Side-chain changes in a minibinder against a fungal monooxygenase

The target was AA11 family lytic polysaccharide monooxygenase A from Aspergillus fumigatus, modelled with this sequence: HMEMSWPYPLRSRFDPQVPEEDIDYSMTSPLNSDGSNFPCKGYQTNTPWRATAQYTAGQTYNMTITGSATHGGGSCQLSLSYDNGKTFKVIQSMEGGCPLVSKYNFKIPGDVANGQALFAWTWYNLIGNRELYMNCADVVISGGTGTPSSFESAYPDLFVANVGNGCSTVEGRETVFANPGDQVIYGGTVTPSSPAFPICH

The starting design was a minibinder of 63 residues: MTEQERLAARQSQALGEVEAVLDSPEGESPAGLAELARLNALIDELERQIQAVIKEDHKRGDQ

Co-folded model of the target and the binder:
Amino acid sequence: HMEMSWPYPLRSRFDPQVPEEDIDYSMTSPLNSDGSNFPCKGYQTNTPWRATAQYTAGQTYNMTITGSATHGGGSCQLSLSYDNGKTFKVIQSMEGGCPLVSKYNFKIPGDVANGQALFAWTWYNLIGNRELYMNCADVVISGGTGTPSSFESAYPDLFVANVGNGCSTVEGRETVFANPGDQVIYGGTVTPSSPAFPICH
Amino acid sequence: MTEQERLAARQSQALGEVEAVLDSPEGESPAGLAELARLNALIDELERQIQAVIKEDHKRGDQ
Repeated sequence: HMEMSWPYPLRSRFDPQVPEEDIDYSMTSPLNSDGSNFPCKGYQTNTPWRATAQYTAGQTYNMTITGSATHGGGSCQLSLSYDNGKTFKVIQSMEGGCPLVSKYNFKIPGDVANGQALFAWTWYNLIGNRELYMNCADVVISGGTGTPSSFESAYPDLFVANVGNGCSTVEGRETVFANPGDQVIYGGTVTPSSPAFPICH
Repeated sequence: MTEQERLAARQSQALGEVEAVLDSPEGESPAGLAELARLNALIDELERQIQAVIKEDHKRGDQ
């Protein structure tokens, strides 16, 4: 069980500005297997907006992942939403070995849109129950050359499985995204030649 | 060793047992699947205990 610890997710115990009564201490738990709290544990709809990070398009930043167990790794994606979680587009994929390390560098693409966005981390665990881990942070982006429409046209959809949507991962097999985008980190047993798995429609 | 670290070590041990079942000839048998379900339930219970310890420590300012 792991959580994104930076940028601070909505309701995160790592965010010093979240009141104690609003902290979700179960942030290391996956989303419900029936999809009832997809995306973001629902927190994008009931948490006042406040940017926890400011990103300049074209620049490199880091994110951190904290918890008790990495489940032998798995596969992660970093994604952005400009419509408060109705759509997510992938900016980076970590195919295999995520989160066996606790820190990842990522580049904000130069052609993203500006303004308010959700920054999401998703994780498909290698061993254990078939689960989707997802935490979302409010961020502000500046210096991008795109619009929400052009960004959404240019970047792949977030891979969604294990949430009652007819797509499931397999225990002991690393998820390899069919549409990982241009920024990919390989780990575990995954290589650039690894075939996509699972294939969902 | 803190309570959180002790619980995490027990959880890590249970995850190692999941891997052993998955690698075993019996891993896909009814008995192997039942053992995976038991181990995964234990891992989830240990996580709830870890979350409770973290909450109590945060309330005390013991971070």

All structures and effects on binding came from computation, with nothing measured in the laboratory.

The site consisted mostly of target loops, and the binder met it with two helices. On helix 1, Q11 hydrogen-bonded to target S68, while L15, V18, E19 and L22 lay against a patch formed by target H71, I127 and E171. Helix 2 ran from N40 and D44, beside target N129, through E47 and Q51, which both hydrogen-bonded to target T28. Further along, binder I54, K55 and H58 gathered around target Y25, and binder K59 rested against target E20. Mutations always refer to the binder, and the starting design served as the first running best.

The mutation Q51W was predicted to diminish binding severely. On helix 2, the glutamine had lain against target Y25 and S26 and hydrogen-bonded to target T28 and S29. With tryptophan, the binder could not be placed reliably. The large indole probably fitted poorly among these small hydroxyl-bearing residues, and the mutant was dropped.

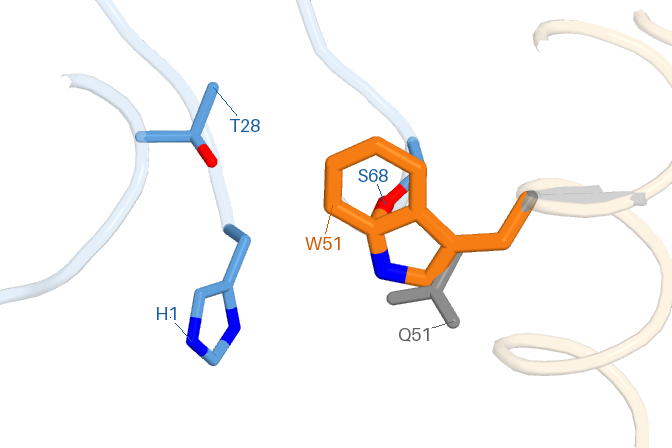
Q51W with target H1, T28 and S68, the old binder overlaid on the new pose, showing the old side chain in gray, the new one in orange and target residues in blue. Only one of the repeated predictions is pictured each time, with dashes for its possible hydrogen bonds; the text counts only contacts that most of the models share.

Q11Y was also predicted to diminish binding greatly. The glutamine on helix 1 had hydrogen-bonded to target S68, whereas the mutant gave no trustworthy pose from which to read contacts. A rigid aromatic ring may have been too bulky for this spot. The starting design remained the running best.

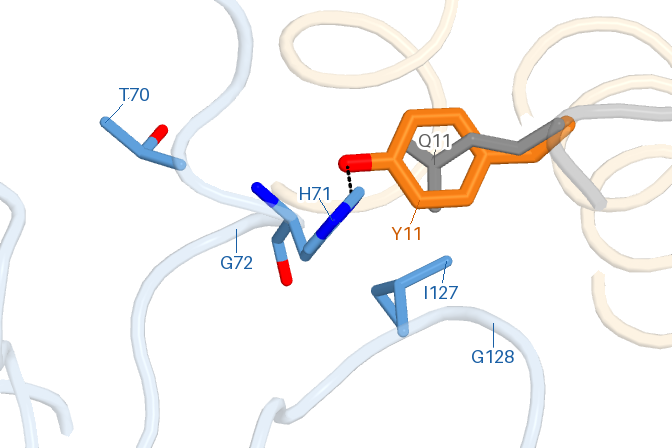
Q11Y with target T70, H71, G72, I127 and G128, the old binder overlaid on the new pose.

L33R+K59R boosted predicted binding and became the running best. Position 33 on helix 2 made no lasting contact as either leucine or arginine, and R59 lay against target E20 much as the lysine had. Arginine's broad guanidinium group suits a neighbouring carboxylate, but the contacts did not explain the gain or show which mutation supplied it.

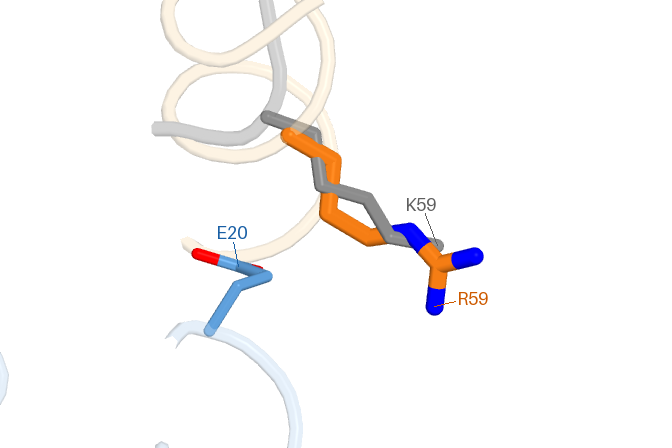
K59R beside target E20.

L15V+D62R left predicted binding about the same and was not kept. On helix 1, the smaller valine still touched target H71. Near the end of helix 2, D62 had had no steady partner, whereas R62 formed a salt bridge with target E20 and a hydrogen bond to the backbone of target V18. These attractive contacts may have been worth little, or the valine may have offset them.

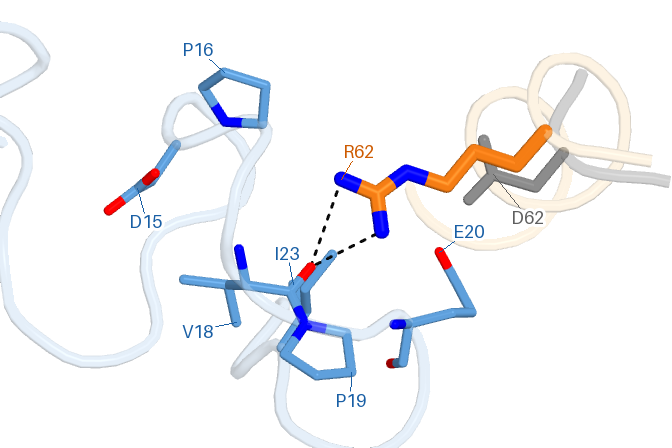
D62R with target D15, P16, V18, P19, E20 and I23.

D23Y+D62R was predicted to boost binding slightly, and both mutations were carried forward. Neither aspartate had engaged the target steadily. Now Y23 on helix 1 lay against target G172, and R62 again reached target E20 and the backbone of target V18. Removing negative charge from a binder facing acidic residues plausibly helped, although the gain could not be assigned to either mutation alone.

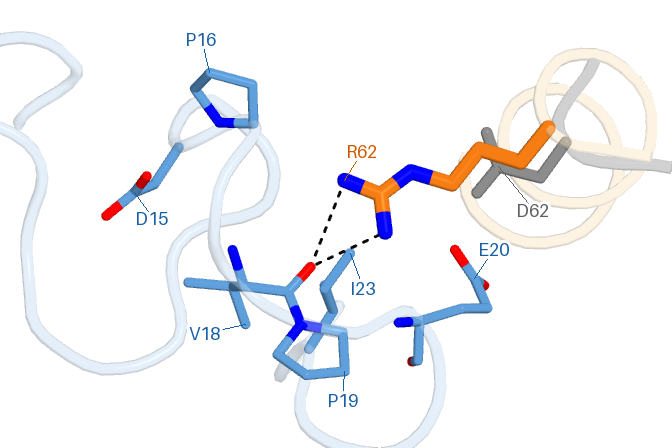
D62R in the D23Y+D62R mutant, with target D15, P16, V18, P19, E20 and I23.

With Q11T+H58Y, predicted binding hardly moved, so the running best stood. T11 lost the hydrogen bond to target S68 and only grazed target A69. On helix 2, H58 had hydrogen-bonded to target E20, Y25 and the R13 backbone, while Y58 instead packed against target E20, I23 and Y25. The added packing may have compensated for the missing hydrogen bonds.

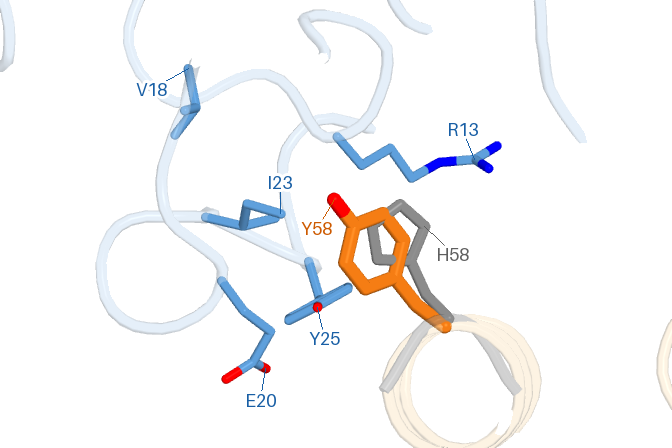
H58Y with target R13, V18, E20, I23 and Y25.

K55I+R62V sharply diminished predicted binding and was discarded. I55 on helix 2 still lay against target Y25, but V62 lost both the salt bridge to target E20 and the hydrogen bond to the target V18 backbone. A short, nonpolar side chain can supply neither. Binder Q51 also lost its packing on target Y25, so the damage need not have come from position 62 alone.

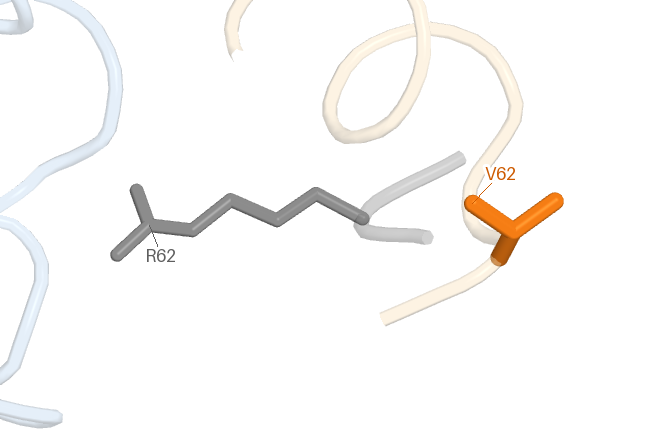
R62V with the old binder overlaid on the new pose and no target residue near enough to draw.

The reversion R33L made no appreciable difference to predicted binding, and R33 stayed. Neither side chain held a steady contact with the target, although some contacts shifted elsewhere. This single mutation suggested that K59R had been the more useful half of L33R+K59R.

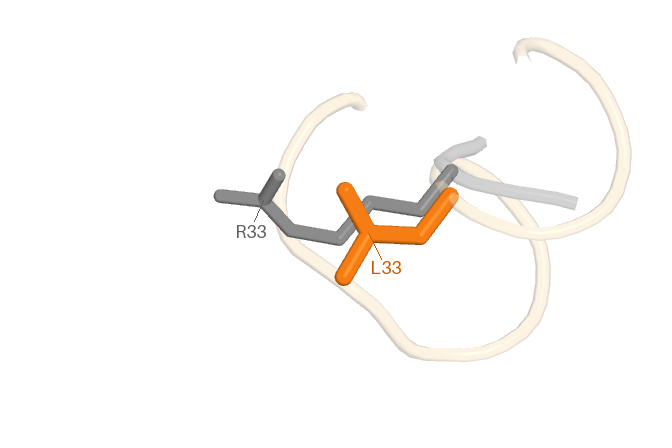
R33L, with no target residue near enough to draw.

Predicted binding was likewise little changed by L15V+E17Q, which was set aside. In the running best, L15 touched target A69 and H71, and valine retained only H71. Position 17 on helix 1 had no regular partner before or after. Valine had now appeared in two neutral mutants, suggesting that position 15 tolerated a smaller hydrophobic residue.

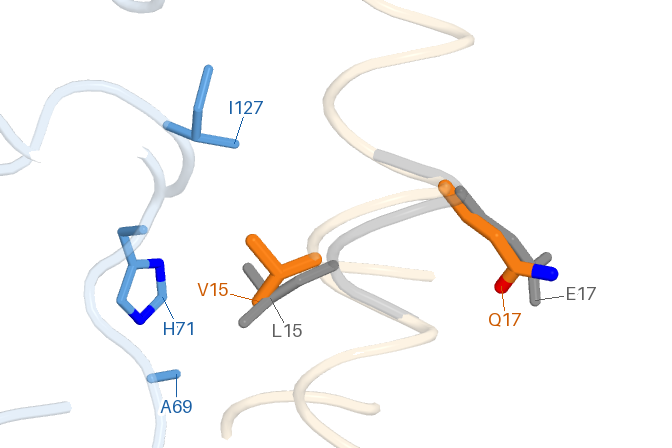
L15V+E17Q with target A69, H71 and I127.

L36N+E47S was predicted to diminish binding heavily and was rejected. Both positions lay on helix 2, where L36 had only brushed target E171, but E47 had packed against target H1 and hydrogen-bonded to target T28 and S68. The mutant's placement on the target was uncertain. Serine was probably too short to span the glutamate's partners, though a cost from L36N could not be excluded.

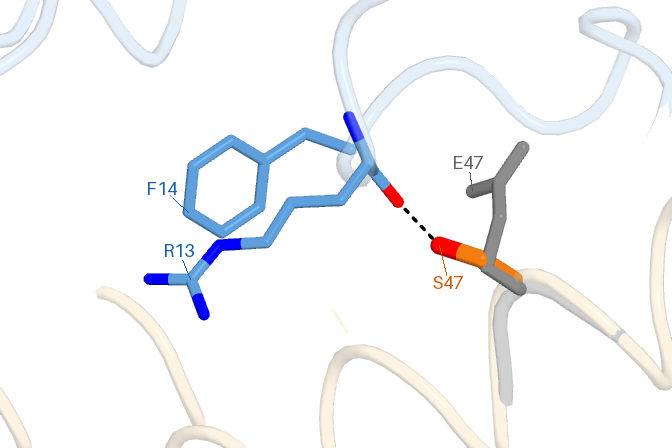
E47S with target R13 and F14, the old binder overlaid on the new pose.

K55M had essentially no effect on predicted binding, and the lysine was retained. Methionine lay against target Y25 just as lysine had. Both have long, flexible, unbranched side chains, so this contact seemed to depend more on a chain lying along the aromatic ring than on a positive charge.

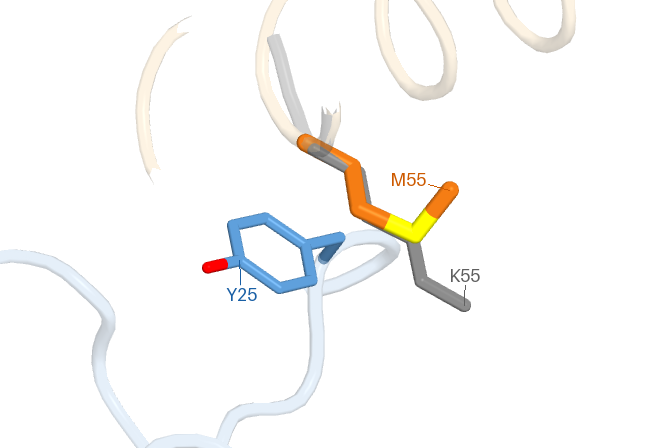
K55M beside target Y25.

For I43T+K55I, predicted binding was greatly diminished, and neither mutation was kept. I43 on helix 2 had lightly touched target H1 and H71, and threonine grazed only H71. I55 still met target Y25, but binder Q51 again lost its packing on that ring, and binder R59 no longer packed against target E20. Isoleucine branches close to the backbone and may have disturbed its neighbours at position 55 in a way methionine did not, although I43T could also have contributed.

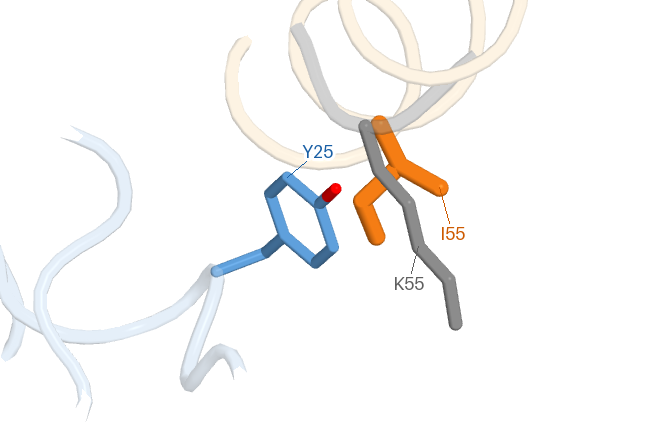
K55I beside target Y25.

The single mutation L36K was predicted to boost binding, giving a new running best. Where leucine had made only glancing contact with target E171, lysine formed a salt bridge. Nearby, binder N40 took over from D44 in hydrogen-bonding to target N129. The gain belonged to this one mutation, most likely because it placed a flexible, positive side chain within reach of a carboxylate.

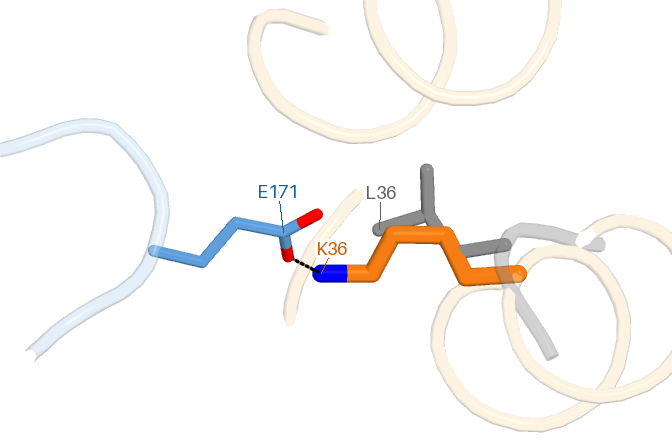
L36K beside target E171.

L15M neither boosted nor diminished predicted binding noticeably, and it was not adopted. Methionine kept the contact with target H71 and exchanged target A69 for I127, while binder E47 lost its hydrogen bond to target S68. As with valine, a different hydrophobic shape appeared acceptable at position 15 without offering an advantage.

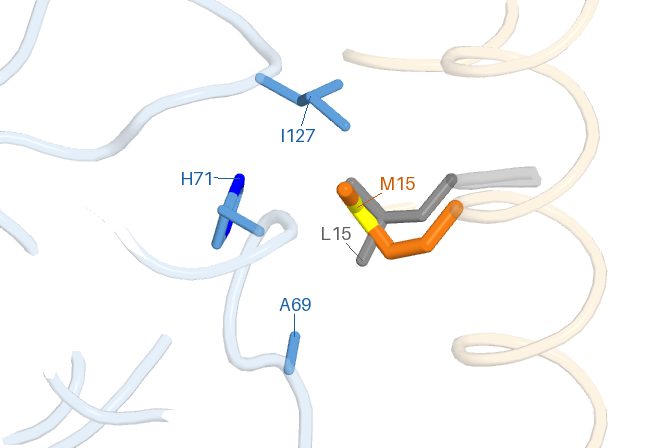
L15M with target A69, H71 and I127.

N40Y+K55I diminished predicted binding by a wide margin, leaving the running best in place. Y40 on helix 2 still packed against target G128 and N129, but its hydrogen bond went to target E171 in place of N129. I55 remained against target Y25, and these contacts gave no clear reason for so large a loss. All three mutants containing K55I had fared much worse, which made it the common suspect, though it was never tested alone.

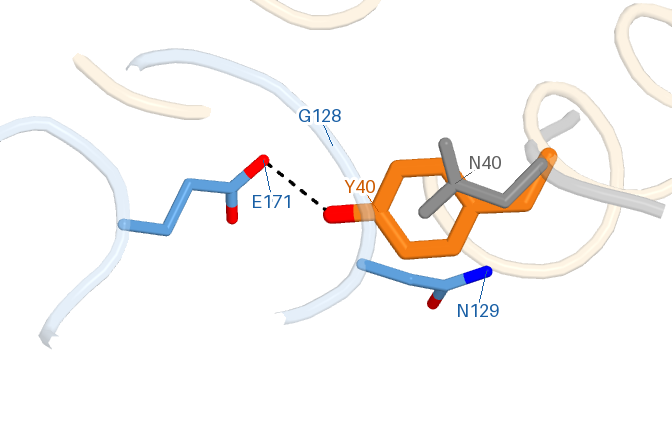
N40Y with target G128, N129 and E171.

Q11F+R62M was predicted to diminish binding steeply and was not carried forward. F11 packed against target A69 without the glutamine's hydrogen bond to target S68. M62 touched target E20 but gave up the salt bridge, along with the hydrogen bond to the target V18 backbone. Both mutations replaced polar interactions with simple packing. The result echoed Q11Y in arguing against an aromatic residue at position 11, but the two effects could not be separated.

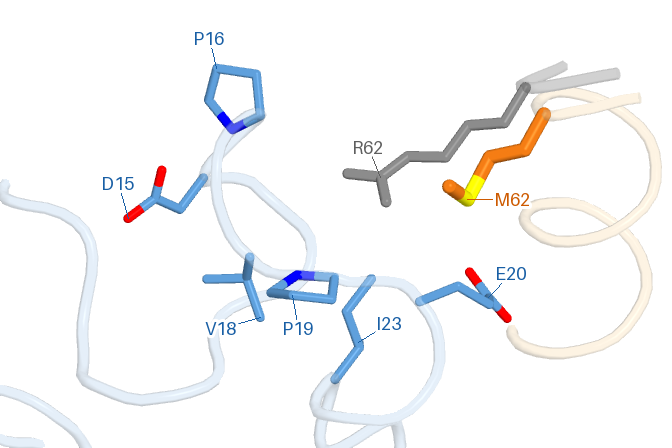
R62M with target D15, P16, V18, P19, E20 and I23.

Q51H left predicted binding roughly level, so the glutamine stayed. Histidine preserved the packing against target Y25 and S26 and the hydrogen bond to target T28, though not the one to target S29. Set beside Q51W, this suggested that position 51 could accept a ring if it was compact and polar.

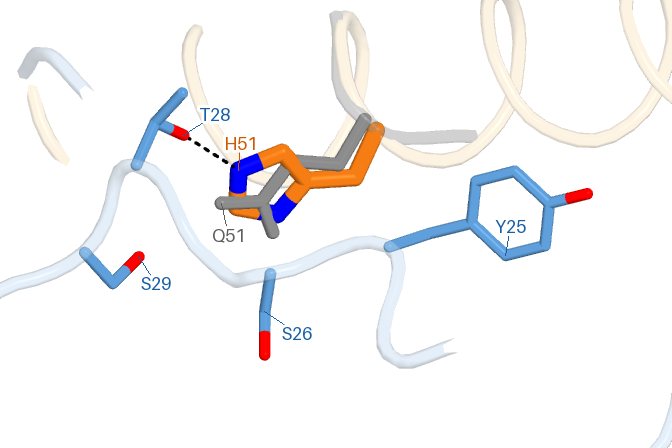
Q51H with target Y25, S26, T28 and S29.

The best design overall carried D23Y+L33R+L36K+K59R+D62R. Together these mutations were predicted to boost binding greatly over the start, and the interface was modelled with confidence.

Its sequence was: MTEQERLAARQSQALGEVEAVLYSPEGESPAGRAEKARLNALIDELERQIQAVIKEDHRRGRQ

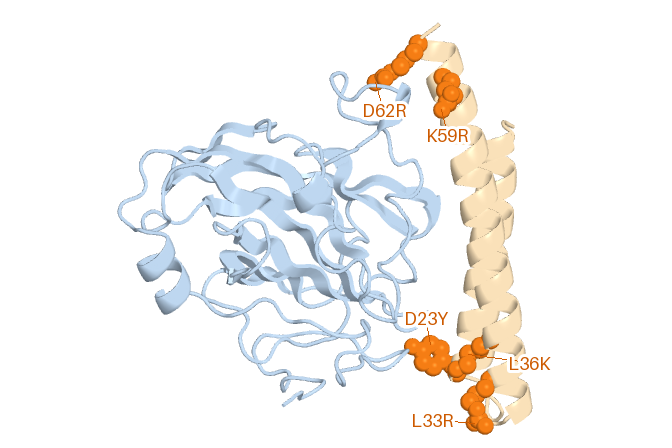
The whole final complex, with the target in pale blue, the binder in pale orange and the side chains that differ from the start as orange spheres.

Against this target, the predictions favored long, positive side chains facing the glutamates at either end of the site. Binder K36 formed a salt bridge with target E171, and binder R59 and R62 both did so with target E20 in the final model. The evidence was cleanest for K36, since the arginines arrived in paired mutations. Binder R33 appeared dispensable, and Y23 was not among the final interface contacts.

Between those charged ends, the favored designs kept polar side chains along helix 2: N40 at target N129, E47 reaching target T28 and S68, and glutamine or histidine at position 51 beside target T28. Target Y25 was covered by binder I54, an unbranched lysine or methionine at 55, and a ring at 58, where tyrosine was tolerated in place of histidine alongside Q11T. Helix 1 called for a modest polar residue at 11 and a hydrophobic one at 15 against target H71, with binder V18 and E19 resting on target I127.

The predictions argued most directly against tryptophan at 51 and tyrosine at 11. On the less certain evidence of paired mutations, they also disfavored phenylalanine at 11, isoleucine at 55, a short side chain at 47 and a nonpolar replacement for R62.